The target is extradiol dioxygenase from Agromyces intestinalis.

Target sequence: MPTNRATDRPLAAPTLHHTTFTTLRLDEMVEWYGVALGLYPAFHGEDAAWLTNDAANHRIALLSPPGLKHPVDKGHSTGIHHTAFEFETFDQWLNNYIRLRDRGITPFLYLDHGITMSVYYQDPDGNGVEIQVDCFGNWRDSSQWINSALEFAENPIGTWFDPEKLVEAREQGLTFQEIHEKARAGEYVPDEIPKDIFLPELY

Starting binder: MKKRIRYFFSYYDEETGEYYLFDPKKGISYNLSDLSESEAKPHELGLQPADDVPDELAERAEKIIERVVGDNDEYIVRWLFRRRR

The predicted pose of the binder on its target:
């Protein structure tokens, strides 16, 4: 039989399937992701849970192995800074912010990155969770903007906004495009920008 | 020794205006308007999380939960999205 040459072996790029956290707060974490993102446990055992909201059997896995300890200095240690979840529409994204606010769950960071409107939360273990919506409605156009826009080259982090000003603007009938343009121009900046946040080092 | 937590979730269909109760352990979605059952997951039905379930539909959801769990005291029931009023 022929030798195993590189051209005889199929090559493909993998896709990201899930991320796994270890936690001492298994049930609290399951509830938080359920409330915040509608993730449900496709599997929930005594020491593990697989959470998802789509066809993948899990997107977030939680493990509570024996011998686990709380971190000593999470905010100044290497690791995963945050995970990110995307809504398809601005109204879904904004309505989710409102729903969580009304339940006493508030973000600690809120930026128009140019490509996304983003709000950042902490889960019960202090992991960052970014909830975003693409400002162009698709990844092709937002990727093209990153590649070519001088605005991104000059300010890749973006502009702070006050989420309540966005809620008010939407209630007044402004479109997502109008709100995004005004946010980028600084019209929705908070009265006071949160201090001690260097993007995003709260873990 | 400790009781286990049995989770239920509520969802909303923006296109139809209908609410659902989801049981992830059984993988069953219950339409709270007509009480039909489906093995479709919330994402297959295009649903969003809901915590504003109207009182009369919340009553139906509570009856479904009681039927599914029964008097099994191994569980503490958590319905993550509580009805308002």
């Amino acid at each position: 039989m022929p030798t195993n040459r590189a051209t005889d072996r199929p090559l493909a790029a993998p896709t990201l399937h899930h991320t796994t956290f270890t936690t001492l707060r298994l049930d609290e974490m399951v509830e938080w992701y359920g409330v915040a993102l509608g993730l449900y446990p496709a599997f929930h055992g005594e020491d593990a849970a697989w959470l998802t909201n789509d066809a993948a059997n899990h997107r977030i896995a939680l493990l509570s192995p024996p011998g686990l300890k709380h971190p000593v200095d999470k905010g100044h240690s290497t690791g995963i800074h945050h995970t990110a979840f995307e809504f398809e529409t601005f109204d879904q994204w904004l309505n989710n912010y409102i729903r969580l606010r009304d339940r006493g769950i508030t973000p600690f960071l809120y930026l128009d990155h140019g490509i996304t409107m983003s709000v950042y939360y902490q889960d019960p273990d202090g992991n960052g969770v970014e909830i975003q919506v693409d400002c162009f409605g698709n990844w092709r156009d937002s990727s093209q903007w990153i590649n070519s826009a001088l605005e991104f080259a000059e300010n890749p982090i973006g502009t702070w906004f006050d989420p309540e000003k966005l809620v008010e603007a939407r209630e007044q009938g402004l479109t997502f495009q109008e709100i995004h343009e005004k946010a980028r121009a600084g019209e929705y900046v908070p009265d006071e920008i949160p201090k001690d946040i260097f993007l995003p080092e709260l873990y | 020794m400790k009781k286990r937590i049995r989770y239920f979730f509520s969802y909303y269909d923006e296109e139809t205006g209908e609410y659902y109760l989801f049981d992830p352990k059984k993988g069953i979605s219950y339409n709270l308007s007509d009480l039909s059952e489906s093995e479709a997951k919330p994402h297959e039905l295009g649903l969003q999380p809901a915590d504003d379930v109207p009182d009369e539909l919340a009553e139906r959801a509570e009856k479904i939960i009681e039927r599914v769990v029964g008097d099994n005291d191994e569980y503490i029931v958590r319905w993550l999205f509580r009805r308002r009023r």

All structures, and all verdicts on whether a substitution strengthens, weakens or preserves binding, are computed rather than measured.

## Design 1

Tyr7→Leu + Pro49→Ser + Arg82→Leu scores far below the starting binder, which remains the running best. Tyr7, in the binder's first strand, hydrogen-bonds to the backbone of target Asp27 and rests against target Val30 and His44; loop residues 49 and 82 only graze the target. The variant cannot be placed reliably, and no single substitution can be blamed.

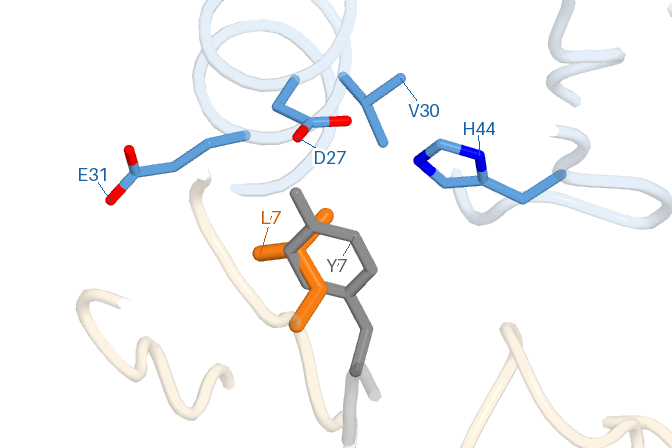
Tyr7→Leu, with the old side chain gray, the new one orange, and target Asp27, Val30, Glu31 and His44 blue. Only one of the repeated predictions is pictured each time, with dashes for its possible hydrogen bonds; a bond that most other predictions lack is treated as absent in the text.

## Design 2

Phe9→Tyr + Lys25→Tyr + Arg78→Lys is predicted to improve binding and becomes the running best. Binder loop position 25, previously without a steady partner, now lies against target His44 and hydrogen-bonds to it, a plausible source of the gain. The conservative strand substitutions preserve their contacts: Tyr9 with target Tyr40 and Pro41, and Lys78 in a salt bridge with target Glu31.

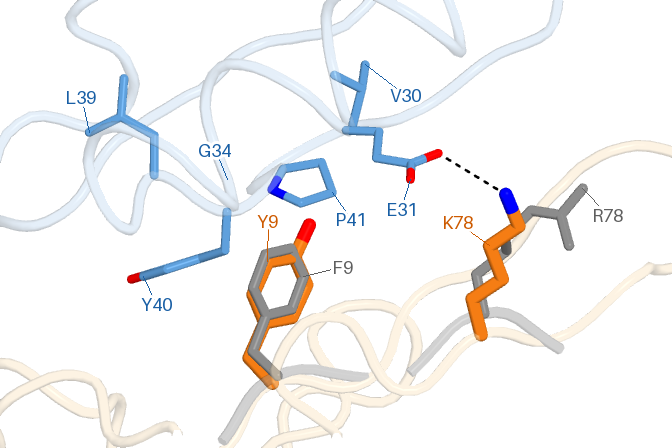
Phe9→Tyr + Arg78→Lys, with target Glu31, Tyr40 and Pro41.

## Design 3

Tyr7→Leu + Ile76→Thr scores above the running best and is carried forward. Leu7 gives up tyrosine's hydrogen bond and most of its packing, while position 76 has no steady contact either way. Elsewhere, binder Ile5 gains a backbone hydrogen bond to target Asp27, and binder Tyr9 bonds to the backbone of target Leu39. The smaller leucine may let the strand settle differently, and it evidently does not always cause the loss seen in Design 1.

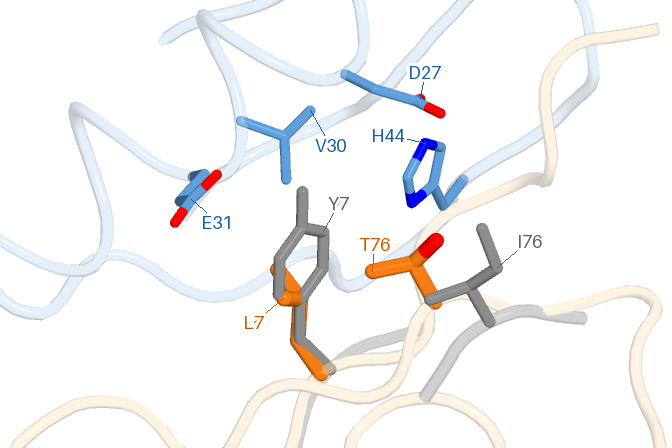
Tyr7→Leu + Ile76→Thr, with target Asp27, Val30, Glu31 and His44.

## Design 4

Lys26→Arg + Leu80→Ile + Arg83→Glu is predicted to be advantageous, and all three are kept. Ile80, in the binder's fifth strand, adds Glu31 to its contacts with Gly34 and Val35 on a target helix. Loop residue Glu83 lies against target Arg103, which arginine only brushed, though no salt bridge appears. Position 26 stays out of steady contact.

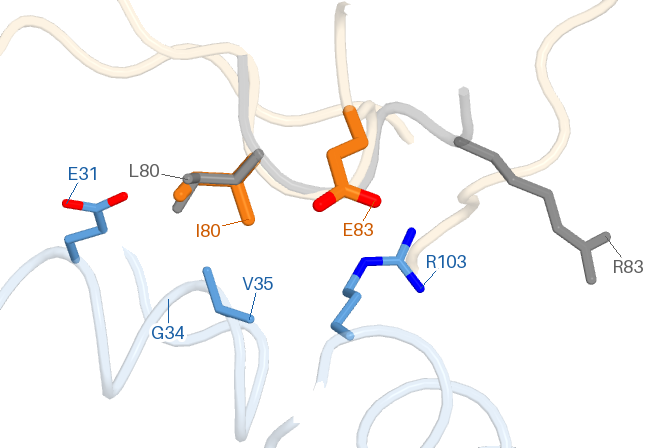
Leu80→Ile + Arg83→Glu, with target Glu31, Gly34, Val35 and Arg103.

## Design 5

With Arg4→His + Ile5→Val, the design is expected to be a weaker binder and is set aside. Arg4, in the first strand, forms a salt bridge with target Asp27 and a hydrogen bond to the backbone of target Gly45; histidine, shorter and mostly neutral, makes neither. Val5, a carbon smaller than isoleucine, holds target Asp27 but loses Val30 and His44.

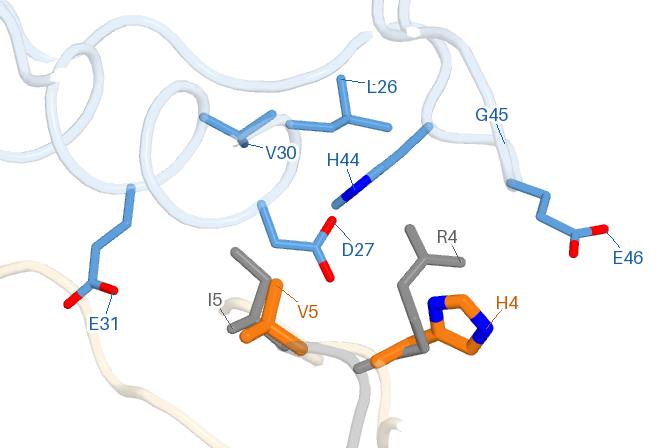
Arg4→His + Ile5→Val, with target Asp27, Val30, His44 and Gly45.

## Design 6

Lys3→Leu + Tyr9→Glu + Asp51→Glu is predicted to be very damaging, and no reliable complex emerges. Glu9 puts a charge where an aromatic ring covered target Leu39, Tyr40 and Pro41, a likely cost. Lengthening loop residue Asp51 might also disturb its salt bridge with target Arg103, whereas Lys3 has little contact to lose.

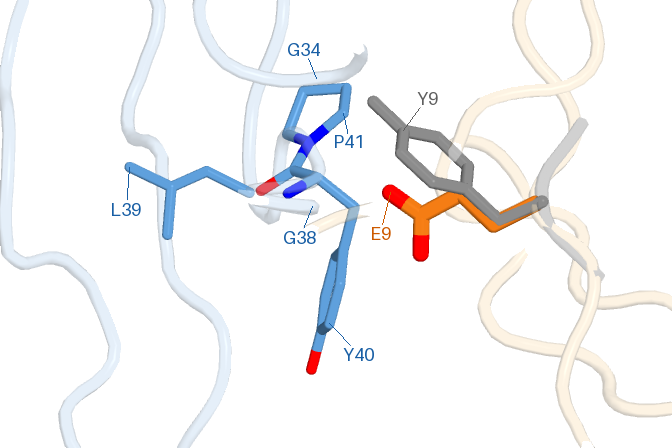
Tyr9→Glu laid onto the earlier pose, with target Leu39, Tyr40 and Pro41.

## Design 7

Arg4→Phe + Leu7→Met + Asp51→Asn scores below the running best. Removing the charges at positions 4 and 51 removes their salt bridges to target Asp27 and Arg103, and binder Ile5 loses its hydrogen bond and some packing. Flexible Met7 reaches target Val30, Glu31 and Pro41, but apparently cannot compensate.

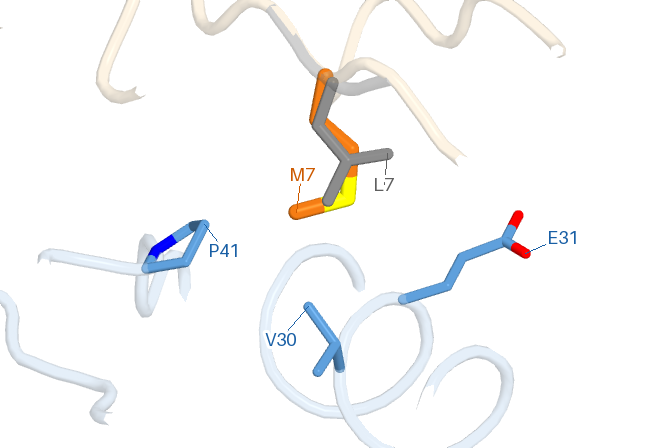
Leu7→Met, with target Val30, Glu31 and Pro41.

## Design 8

Arg4→Lys + Ile5→Val + Glu83→Arg is predicted to impair binding and is not kept. Lys4 retains the charge but pairs with target Glu46, leaving Asp27 and Gly45. Val5 again loses target Val30 and His44, and Arg83 only skims target Arg103. Side-chain reach and shape seem to matter on this stretch of the first strand.

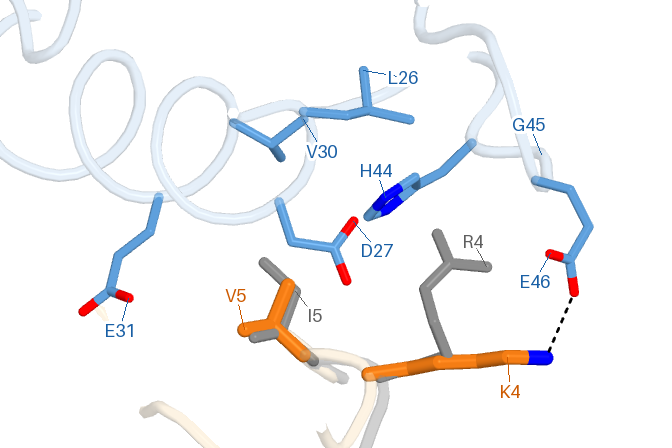
Arg4→Lys + Ile5→Val, with target Asp27, Val30, His44 and Glu46.

## Design 9

Phe22→Leu + Pro24→Gly + Ile80→Ala scores far below the running best. Leu22, in the second strand, still meets target Tyr40, but Gly24 loses that contact and may loosen its loop, where binder Tyr25 no longer hydrogen-bonds to target His44. Little Ala80 relinquishes the target helix, though its backbone bonds to target Arg103.

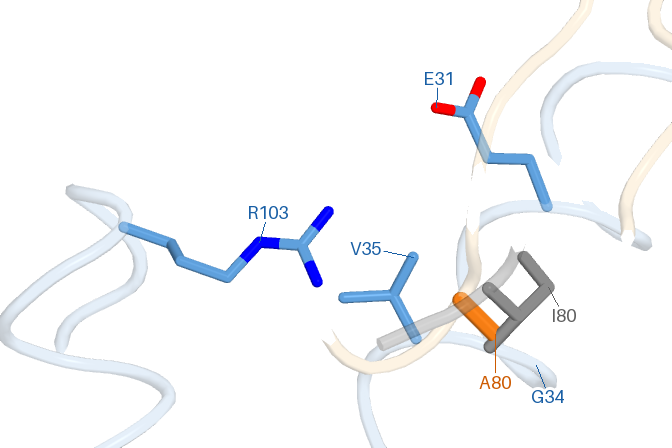
Ile80→Ala, with target Glu31, Gly34, Val35 and Arg103.

## Design 10

Tyr11→Met + Ser33→Glu + Glu83→Arg is predicted to be helpful and becomes the running best. Tyr11's light touch on target Gly38 and Tyr40 disappears, as does Glu83's contact with target Arg103, and none of the new residues engages the target steadily. Binder Tyr25 now also meets target Pro41, but the contacts do not clearly explain the gain.

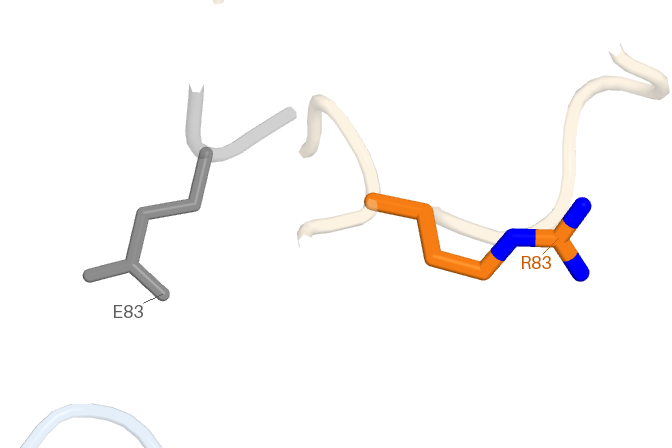
Glu83→Arg, with the old binder laid onto the new pose and no target residue close enough to draw.

## Design 11

Lys78→Arg + Ile80→Leu is predicted to be tolerated, scoring about level with the running best, which is retained. Either positive side chain at position 78 pairs with target Glu31, and either hydrophobic isomer at position 80 covers target Gly34 and Val35.

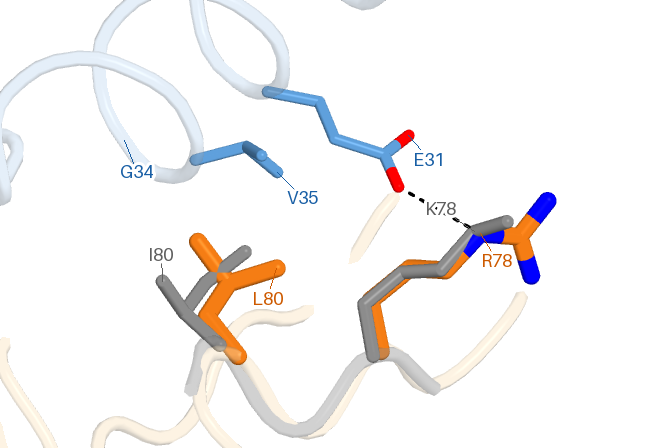
Lys78→Arg + Ile80→Leu, with target Glu31, Gly34 and Val35.

## Design 12

A much weaker binder is expected from Phe22→Tyr + Lys41→Arg + Ile80→Val. Tyr22 trades contact with the ring of target Tyr40 for a hydrogen bond to the backbone of target Pro41. The shorter Val80 loses target Val35, while binder position 41 remains peripheral. Binder Ile5 also loses its hydrogen bond and some packing, suggesting a shift across the interface.

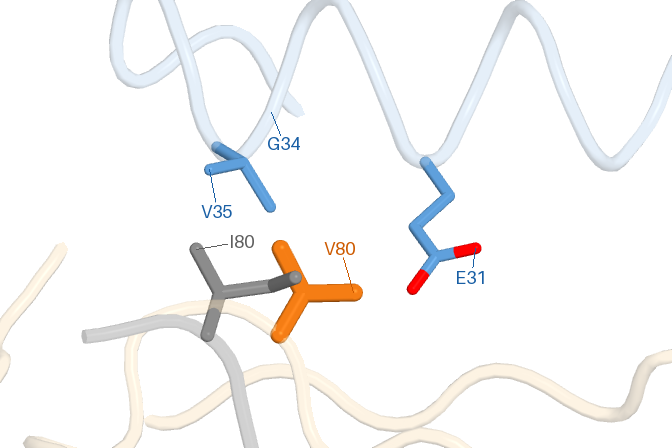
Ile80→Val, with target Glu31, Gly34 and Val35.

## Design 13

Phe22→Val + Pro42→Met + Asp51→Trp is predicted to be very harmful, leaving the binder's placement uncertain. Binder Phe22 and Pro42 both lean on target Tyr40, so replacing them together may dismantle its cradle. Bulky tryptophan may also fit poorly where Asp51 meets target Arg99.

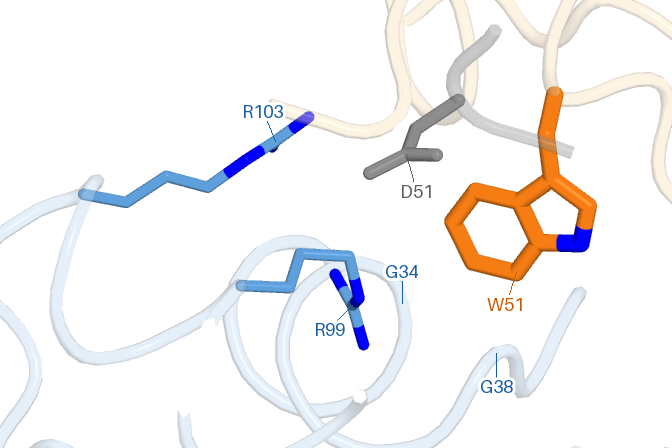
Asp51→Trp, with target Gly34, Gly38, Arg99 and Arg103.

## Design 14

Pro24→Asp + Pro42→Met + Phe81→Tyr scores far below the running best and yields no dependable complex. Both binder prolines touch target Tyr40 and probably stiffen their loops. Tyr81 adds a hydroxyl to a ring that sat against target Gly38 and Arg99. These effects cannot be separated.

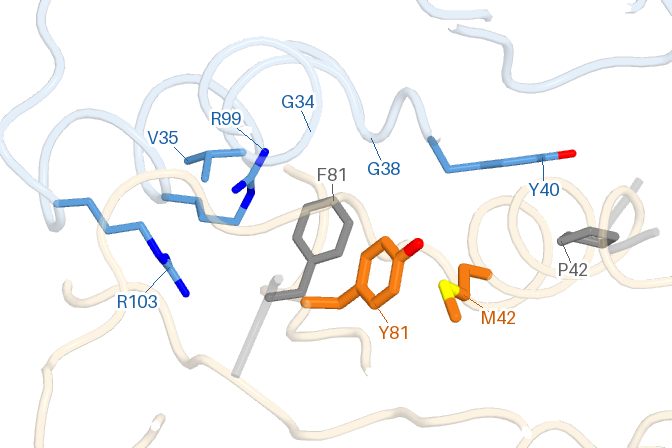
Pro42→Met + Phe81→Tyr laid onto the earlier pose, with target Gly38, Tyr40 and Arg99.

## Design 15

Tyr9→Phe + Ile80→Phe + Phe81→Arg is predicted to impair binding severely. Lacking the hydroxyl, Phe9 cannot hydrogen-bond to target Leu39. Arg81 leaves target Gly38 and Arg99 for a backbone bond to Arg103, and binder Ile5 loses its bond to target Asp27. Phe80 reaches target Glu31 and binder Asp51 pairs with target Arg99, but these gains seem insufficient.

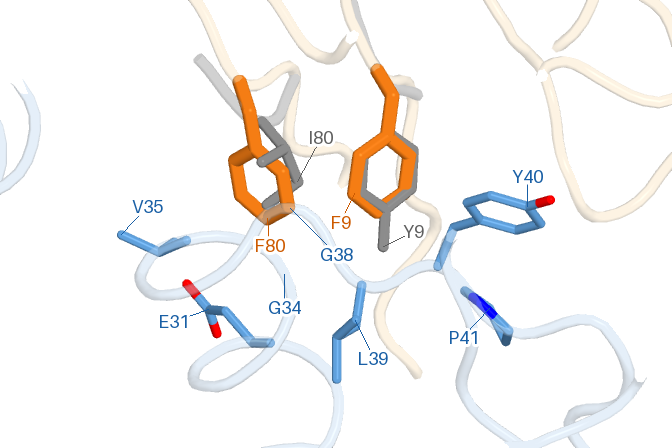
Tyr9→Phe + Ile80→Phe, with target Glu31, Gly34, Leu39 and Tyr40.

## Design 16

With Leu7→Lys + Tyr9→His + His43→Phe, the design is expected to be a far weaker binder. Its contacts cannot be modelled reliably, but His9 is probably too short to reproduce tyrosine's bond to target Leu39. Lys7 brings charge near hydrophobic target Val30, and Phe43 replaces a polar loop residue beside target Asp54 and Ala55.

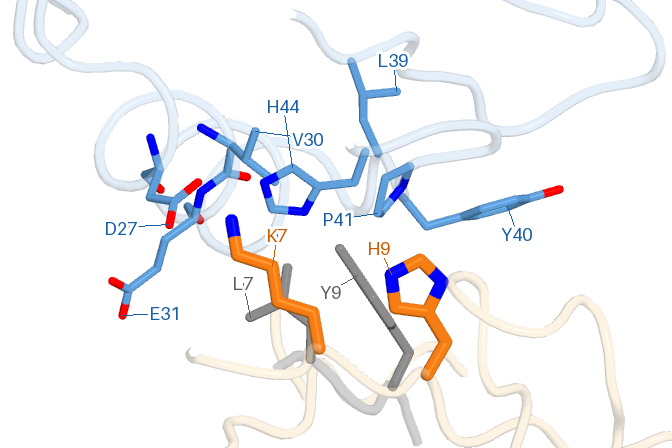
Leu7→Lys + Tyr9→His laid onto the earlier pose, with target Val30, Leu39, Tyr40 and Pro41.

## Design 17

Leu7→Ala + Pro42→Lys + Arg82→Gln is predicted to be highly damaging, with no trustworthy binding arrangement. Binder Leu7 and Arg82 make only glancing contacts, so suspicion falls on removing Pro42 from beside target Tyr40. Every design replacing this proline fares badly, though none changes it alone.

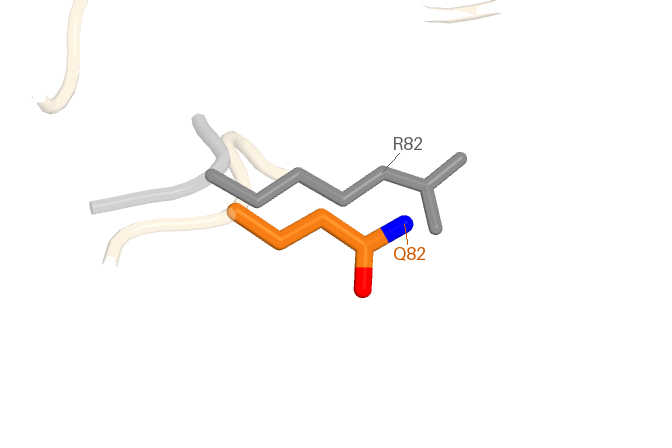
Arg82→Gln, with no target residue close enough to draw.

## What the predictions favor

The overall best is Design 10, which scores far above the start and has a confidently predicted interface. It carries Tyr7→Leu + Phe9→Tyr + Tyr11→Met + Lys25→Tyr + Lys26→Arg + Ser33→Glu + Ile76→Thr + Arg78→Lys + Leu80→Ile.

Final binder: MKKRIRLFYSMYDEETGEYYLFDPYRGISYNLEDLSESEAKPHELGLQPADDVPDELAERAEKIIERVVGDNDEYTVKWIFRRRR

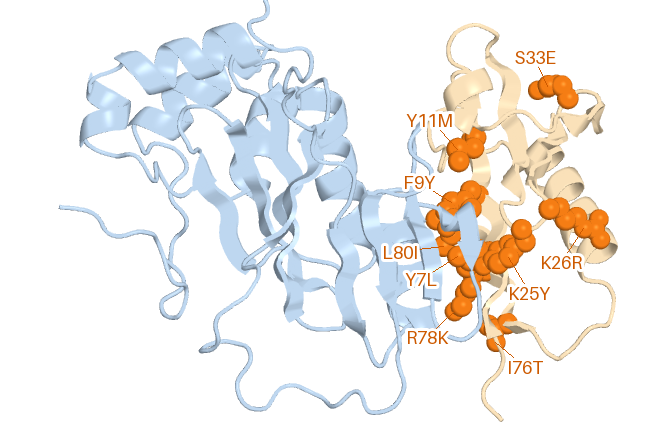
The final complex, with the target pale blue, the binder pale orange and side chains that differ from the start as orange spheres.

The predictions favor surrounding target Tyr40 and Pro41 with rings: binder Tyr9, Phe22, Pro24 and Pro42. Tyrosine suits positions 9 and 25, where it combines packing with hydrogen bonds to target Leu39 and His44. Around target Asp27, the preferred binder residues are Arg4 and Ile5. Along the target helix, position 78 takes lysine or arginine opposite Glu31, and position 80 takes isoleucine or leucine over Gly34 and Val35. Binder Phe81 and Asp51 against target Arg99, and His43 against target Asp54, complete the interface.

The predictions disfavor replacing the interface prolines or Phe22, shortening residues 5 or 80, and giving up Arg4, Tyr9, Asp51 or Phe81. Because these substitutions come in combinations, each warning is an inference about a position's role.